The target was the acyl carrier protein of Pseudomonas, a small protein that carries acyl chains during biosynthesis.

Target sequence: MDNEALRNKLNVMIAEQLGISEQEVSRGYGGYGHTLENLGADEYDIISLLMALSGEFGISISDEDAQTLDTPKAIYEYILKQTKG

The starting design was a helical minibinder of 74 residues: MSRLEENLRAVRRLLEEVAGGPEEERELARGVSEHLLRKVRRMPEWYGEDFEEELREQLRWARRLRAARAAAAQ

The site was mostly helical. It combined a nonpolar patch (target Y44, I47, L50 and M51) with acidic residues (target E16, D42, E43, D45 and D63), and the binder faced it with helices 2 and 3 and the loop between them. All structures and outcomes here were model predictions, not experimental results.

## Mutant 1

With H35N, L65Y and R69K, the predicted interface was better than that of the starting design. On helix 3, L65 had only grazed the target, whereas Y65 lay against target E43, I46, I47, L50, A66 and Q67. K69 formed a salt bridge to target E43, and N35 on helix 2 kept the histidine's hydrogen bond to target D45. The larger ring plausibly filled empty space, though no edit was isolated. All three were carried forward.

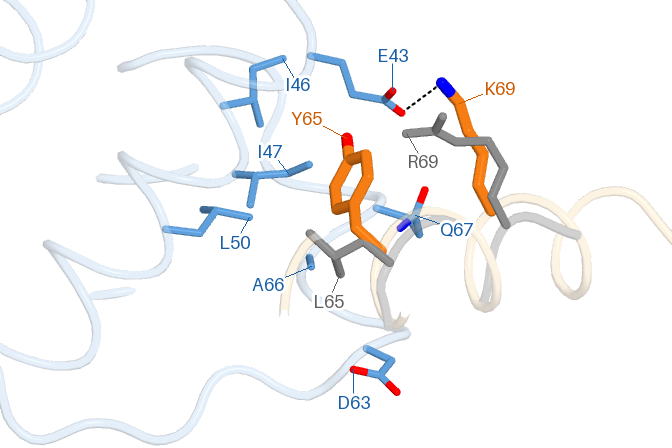
L65Y and R69K near target E43, I47, L50 and Q67, with old side chains gray, new ones orange and target residues blue. The close-ups each come from a single predicted structure, whose polar contacts are dashed; the text counts only contacts that most of the models share.

## Mutant 2

The binder was changed by V32A and Y65Q, and predicted binding fell sharply. No reliable pose emerged. V32 had rested on target Y44 and Y65 had covered a broad patch, so smaller side chains probably gave up nonpolar contact on both helices.

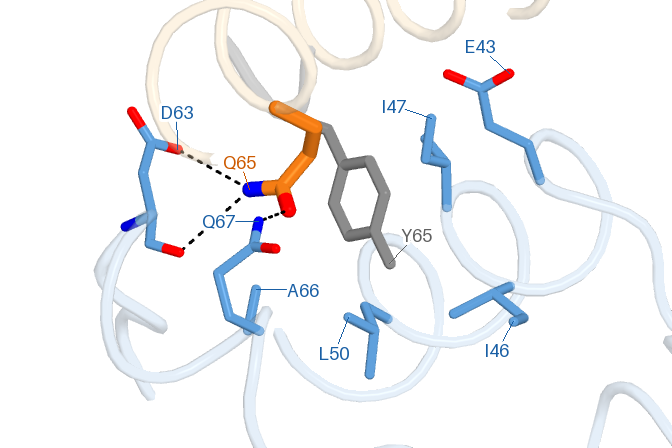
Y65Q near target I46, I47, L50 and Q67.

## Mutant 3

The N35Y, K69R variant was expected to bind less strongly than the running best. Y35 kept its hydrogen bond to target D45 and reached S48, but binder K39 lost its salt bridge to D45. R69 paired with target E37 instead of E43. The added contact apparently did not repay these rearrangements.

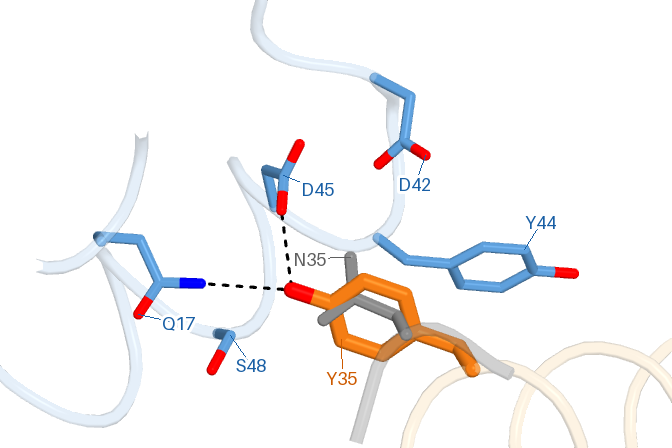
N35Y near target Y44, D45 and S48.

## Mutant 4

Q58T with A62L fell far short of the running best in the prediction. T58 still touched target M51, and L62 reached target E43, Y44 and I47, where alanine had only brushed I47. Binder W61 shifted, however, and Y65 lost target I46. Extra bulk may have disturbed the seating of helix 3.

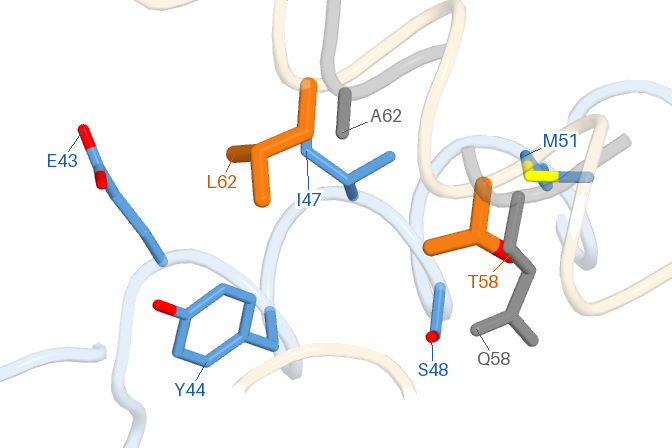
Q58T and A62L near target Y44, I47 and M51.

## Mutant 5

For R66W and K69R, the predicted interface was worse than that of the running best. W66 still lay against target E43 but lacked the arginine's salt bridge to it and hydrogen bond to target Y44. R69 hardly reached E43. This glutamate thus lost both charged partners, a likely cost.

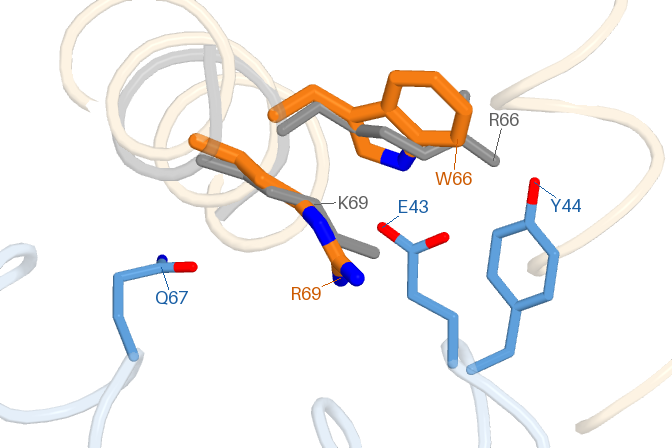
R66W and K69R near target E43, Y44 and Q67.

## Mutant 6

The edits R42F and K69F greatly impaired predicted binding, leaving no trustworthy pose. R42 on helix 2 had donated hydrogen bonds to the backbone of target E16 and Q17, and K69 had paired with target E43. A phenylalanine side chain can do neither.

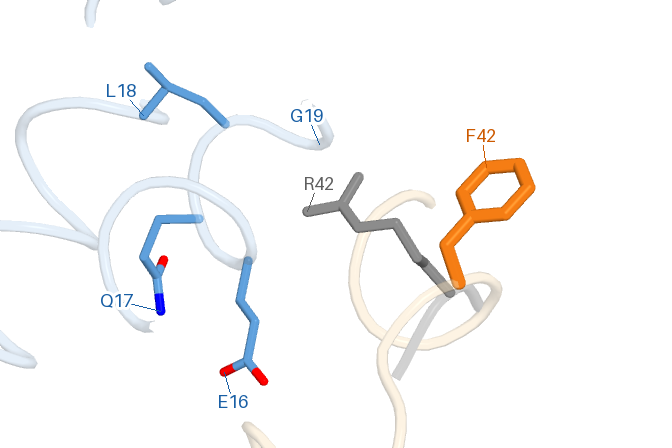
R42F near target E16, Q17 and G19.

## Mutant 7

The V32F, N35M, R64I variant was expected to bind far less strongly than the running best. F32 extended from target Y44 to I47 and S48, but M35 lost the hydrogen bond to target D45, and I64 lost the salt bridge to target D63. Nonpolar gains seemingly could not replace these polar pairings.

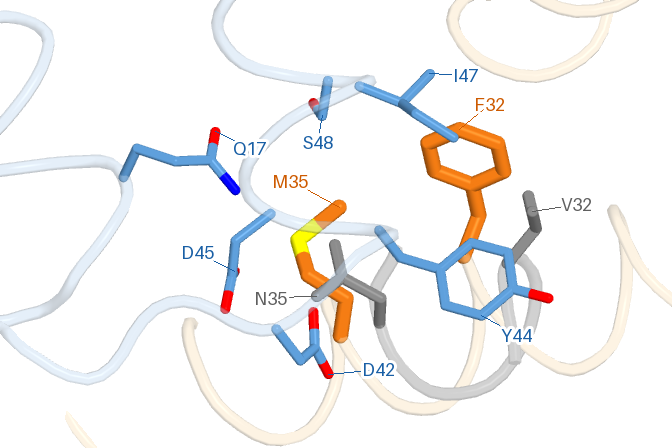
V32F and N35M near target Y44, D45 and I47.

## Mutant 8

E27R, R64K and Y65H together came out far below the running best in the prediction. Position 27 lost its backbone hydrogen bond to target Y44. K64, although still positive, barely reached target D63, and H65 kept only a faint touch on target E43. Side-chain reach probably mattered at both helix 3 positions.

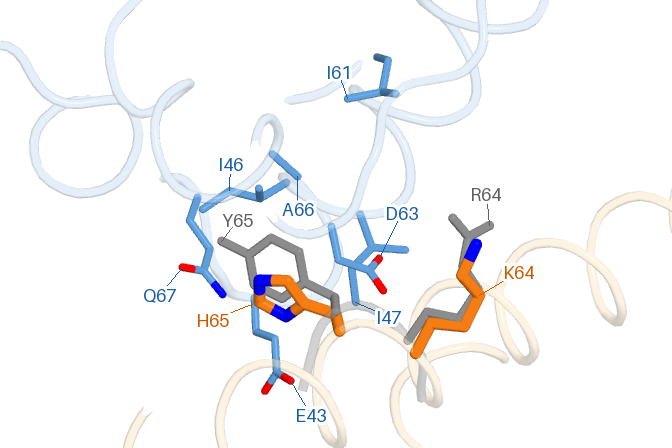
Y65H and R64K near target E43, I47 and D63.

## Mutant 9

With E57I alone, the predicted interface was worse than that of the running best. Both side chains sat against target M51 from helix 3, so the contacts did not explain the drop.

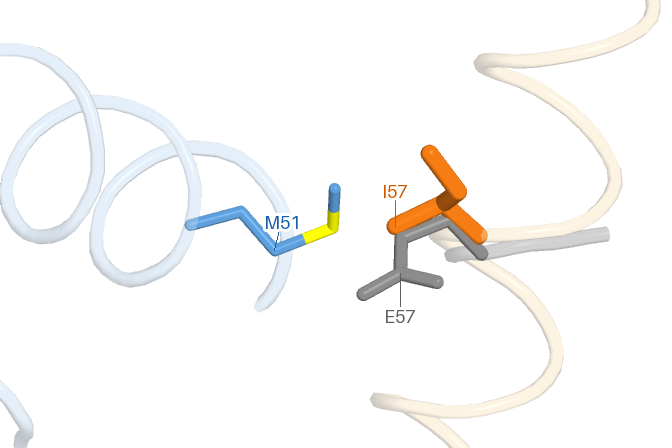
E57I near target M51.

## Mutant 10

The binder was changed by W46R, and predicted binding improved. In the loop, tryptophan had merely rested on target E16. Arginine kept that contact and added a salt bridge, while binder Y47 gained a hydrogen bond to target Q17. Charge pairing likely suited this acidic spot, and the edit joined the running best.

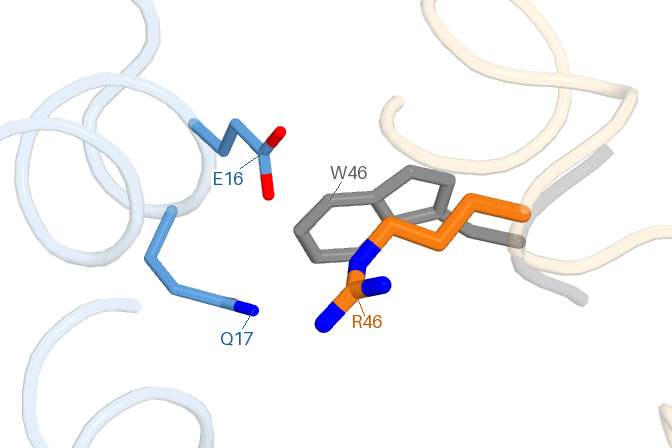
W46R near target E16 and Q17.

## Mutant 11

The N35Y, A62R, R64H variant was expected to bind much more weakly than the running best. Its pose was uncertain. Arginine replaced a small residue facing nonpolar target I47, histidine replaced the partner of target D63, and tyrosine added bulk beside target D45. Any of these could have contributed.

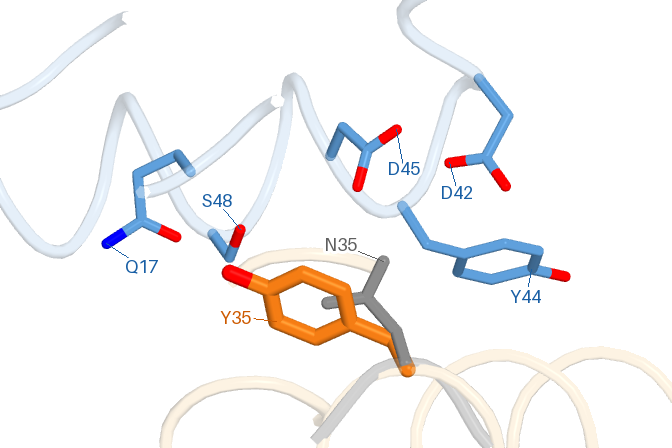
N35Y, laid onto the earlier design's pose, near target Y44, D45 and S48.

## Mutant 12

R64W, R66L and K69H were predicted to trail the running best by a wide margin. The model could not place this binder with confidence. The edits removed all of helix 3's salt bridges to target D63 and E43, which probably helped anchor it.

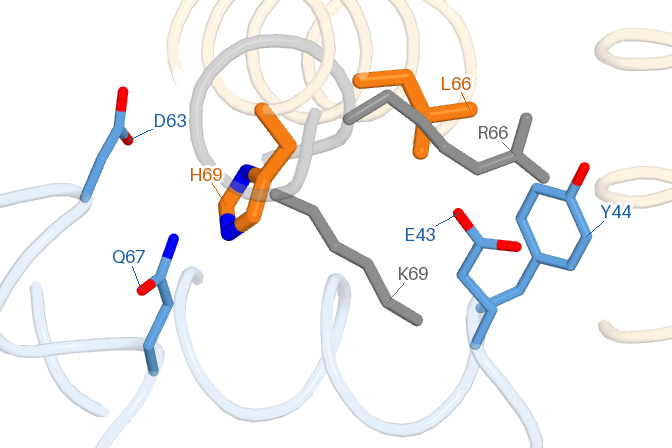
K69H and R66L near target E43, Y44 and D63.

## Mutant 13

For R64F alone, the predicted interface was worse than that of the running best. The ring only skimmed target D63, where arginine had formed a salt bridge, and binder K69 also lost target E43. This single edit supported a role for the arginine in holding helix 3 in place.

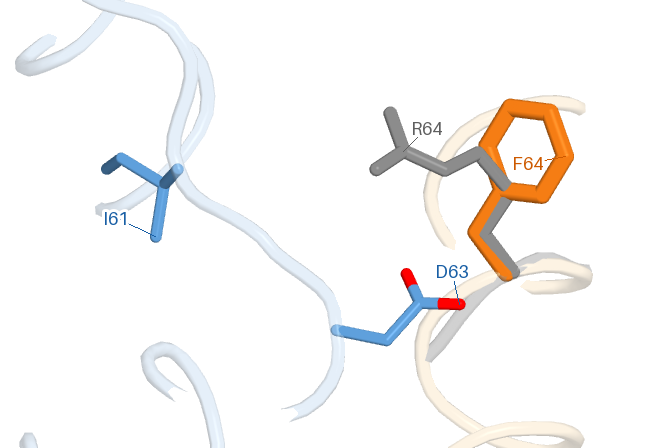
R64F near target I61 and D63.

## Mutant 14

The edits E54Q, R66D and K69R strongly impaired predicted binding. D66 put a negative charge beside target E43, likely turning attraction into repulsion. R69 scarcely touched that glutamate, and Q54 drew away from target M51.

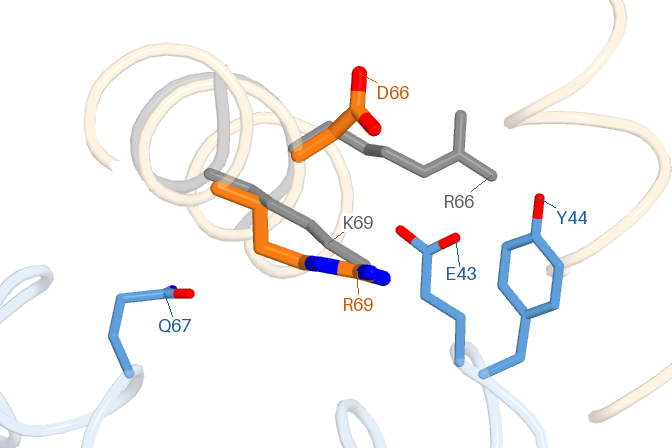
R66D and K69R near target E43, Y44 and Q67.

## Mutant 15

The Y47K, W61S variant was expected to bind far less strongly than the running best. In the loop, K47 lost the tyrosine's hydrogen bond to target Q17. W61 had spanned target L50, M51 and S54, while serine reached only M51, presumably leaving much of the nonpolar patch uncovered.

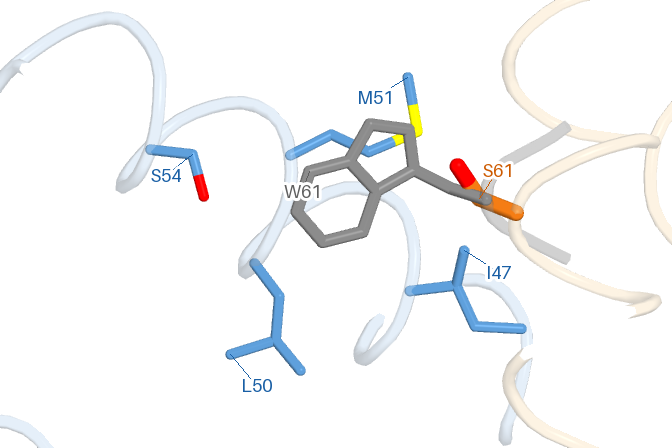
W61S near target L50, M51 and S54.

## Mutant 16

M43H, Q58Y and R64H placed far behind the running best in the prediction. Y58 added contacts with target I47 and S48 and a hydrogen bond to the backbone of target Y44. The histidines, however, barely met target E16 and D63, and losing the D63 salt bridge may have outweighed those gains.

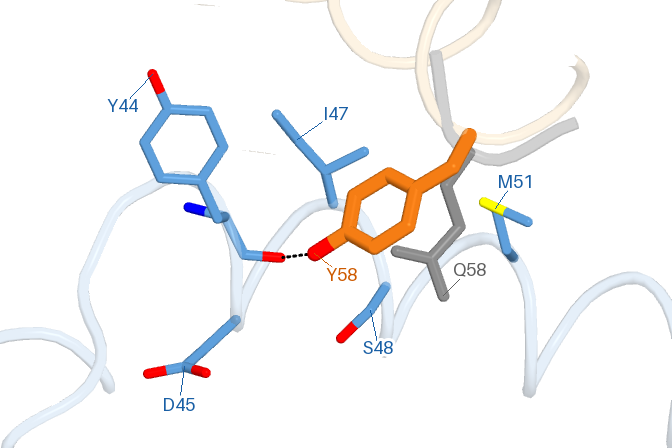
Q58Y near target Y44, I47, S48 and M51.

## Mutant 17

With M43R and A72R, the predicted interface was better than that of the running best. In the loop, R43 replaced simple packing on target E16 with a second salt bridge to it. Near the end of helix 3, R72 reached target Q67, which alanine had not, and binder A68 also settled against Q67. Either edit could have helped, and both were kept.

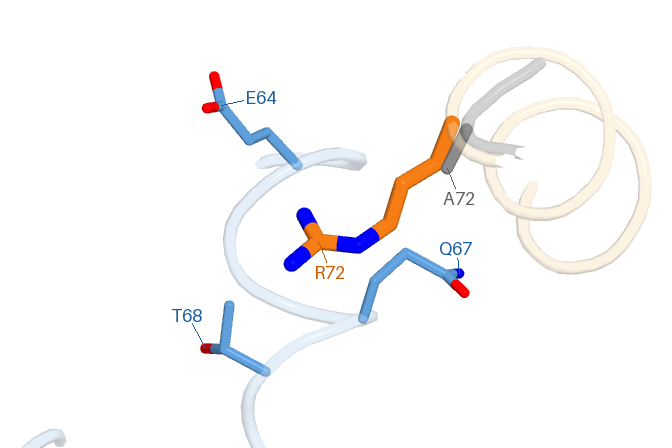
A72R near target E64, Q67 and T68.

## Mutant 18

The binder was changed by R43H, R46Y and Y65L, and predicted binding dropped steeply. Neither new loop residue held target E16, and L65 again only grazed the patch that tyrosine had covered. The loss of both charge pairing and packing likely explained the fall.

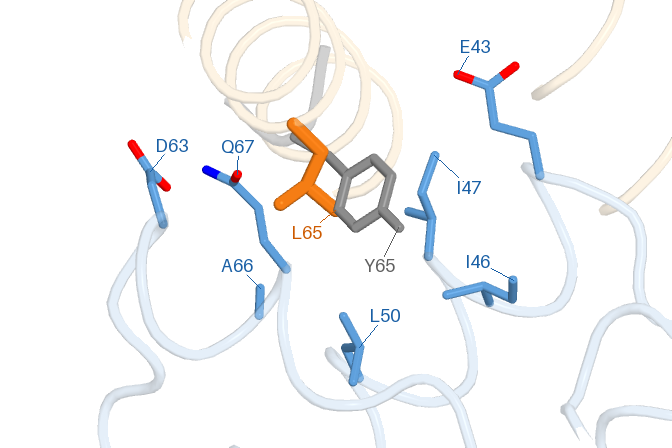
Y65L near target I46, I47, L50 and Q67.

## Final design

Mutant 17 was the best overall, carrying H35N, M43R, W46R, L65Y, R69K and A72R. Its modelled interface was confident, and its predicted binding was far better than that of the start.

Final sequence: MSRLEENLRAVRRLLEEVAGGPEEERELARGVSENLLRKVRRRPERYGEDFEEELREQLRWARRYRAAKAARAQ

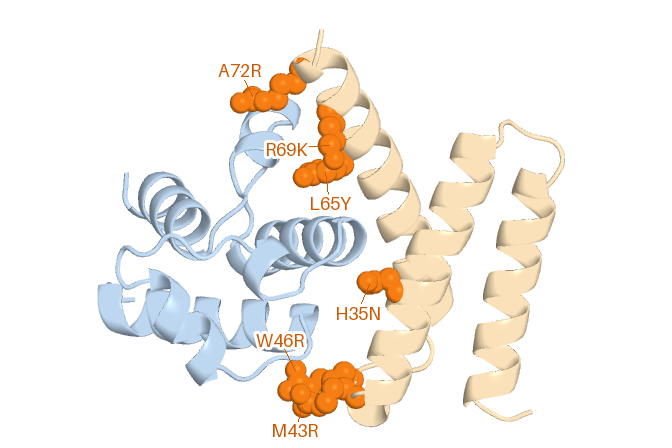
The final complex, with the target pale blue, the binder pale orange and side chains that differ from the start as orange spheres.

## What the target wants

The predictions favored large aromatics on the nonpolar patch: binder W61 over target L50 and M51, and Y65 across target I46, I47 and L50. Modest side chains sufficed beside them, with binder V32 on target Y44 and A62 on target I47.

Around that core, they favored positive charges and hydrogen-bond donors. Binder R43 and R46 paired with target E16, R38 with target D42, R66 and K69 with target E43, and R64 with target D63. Binder N35 and K39 held target D45, and R42 bound the backbone of target E16 and Q17. Only positions 46 and 64 among these were tested singly.

The predictions argued against shrinking the aromatics, replacing the basic residues with neutral ones, or placing an acid near target E43. Mutants with added bulk at binder positions 32, 35, 58 or 62 also fared worse, as did those swapping lysine and arginine away from R64 or K69, though always alongside other edits.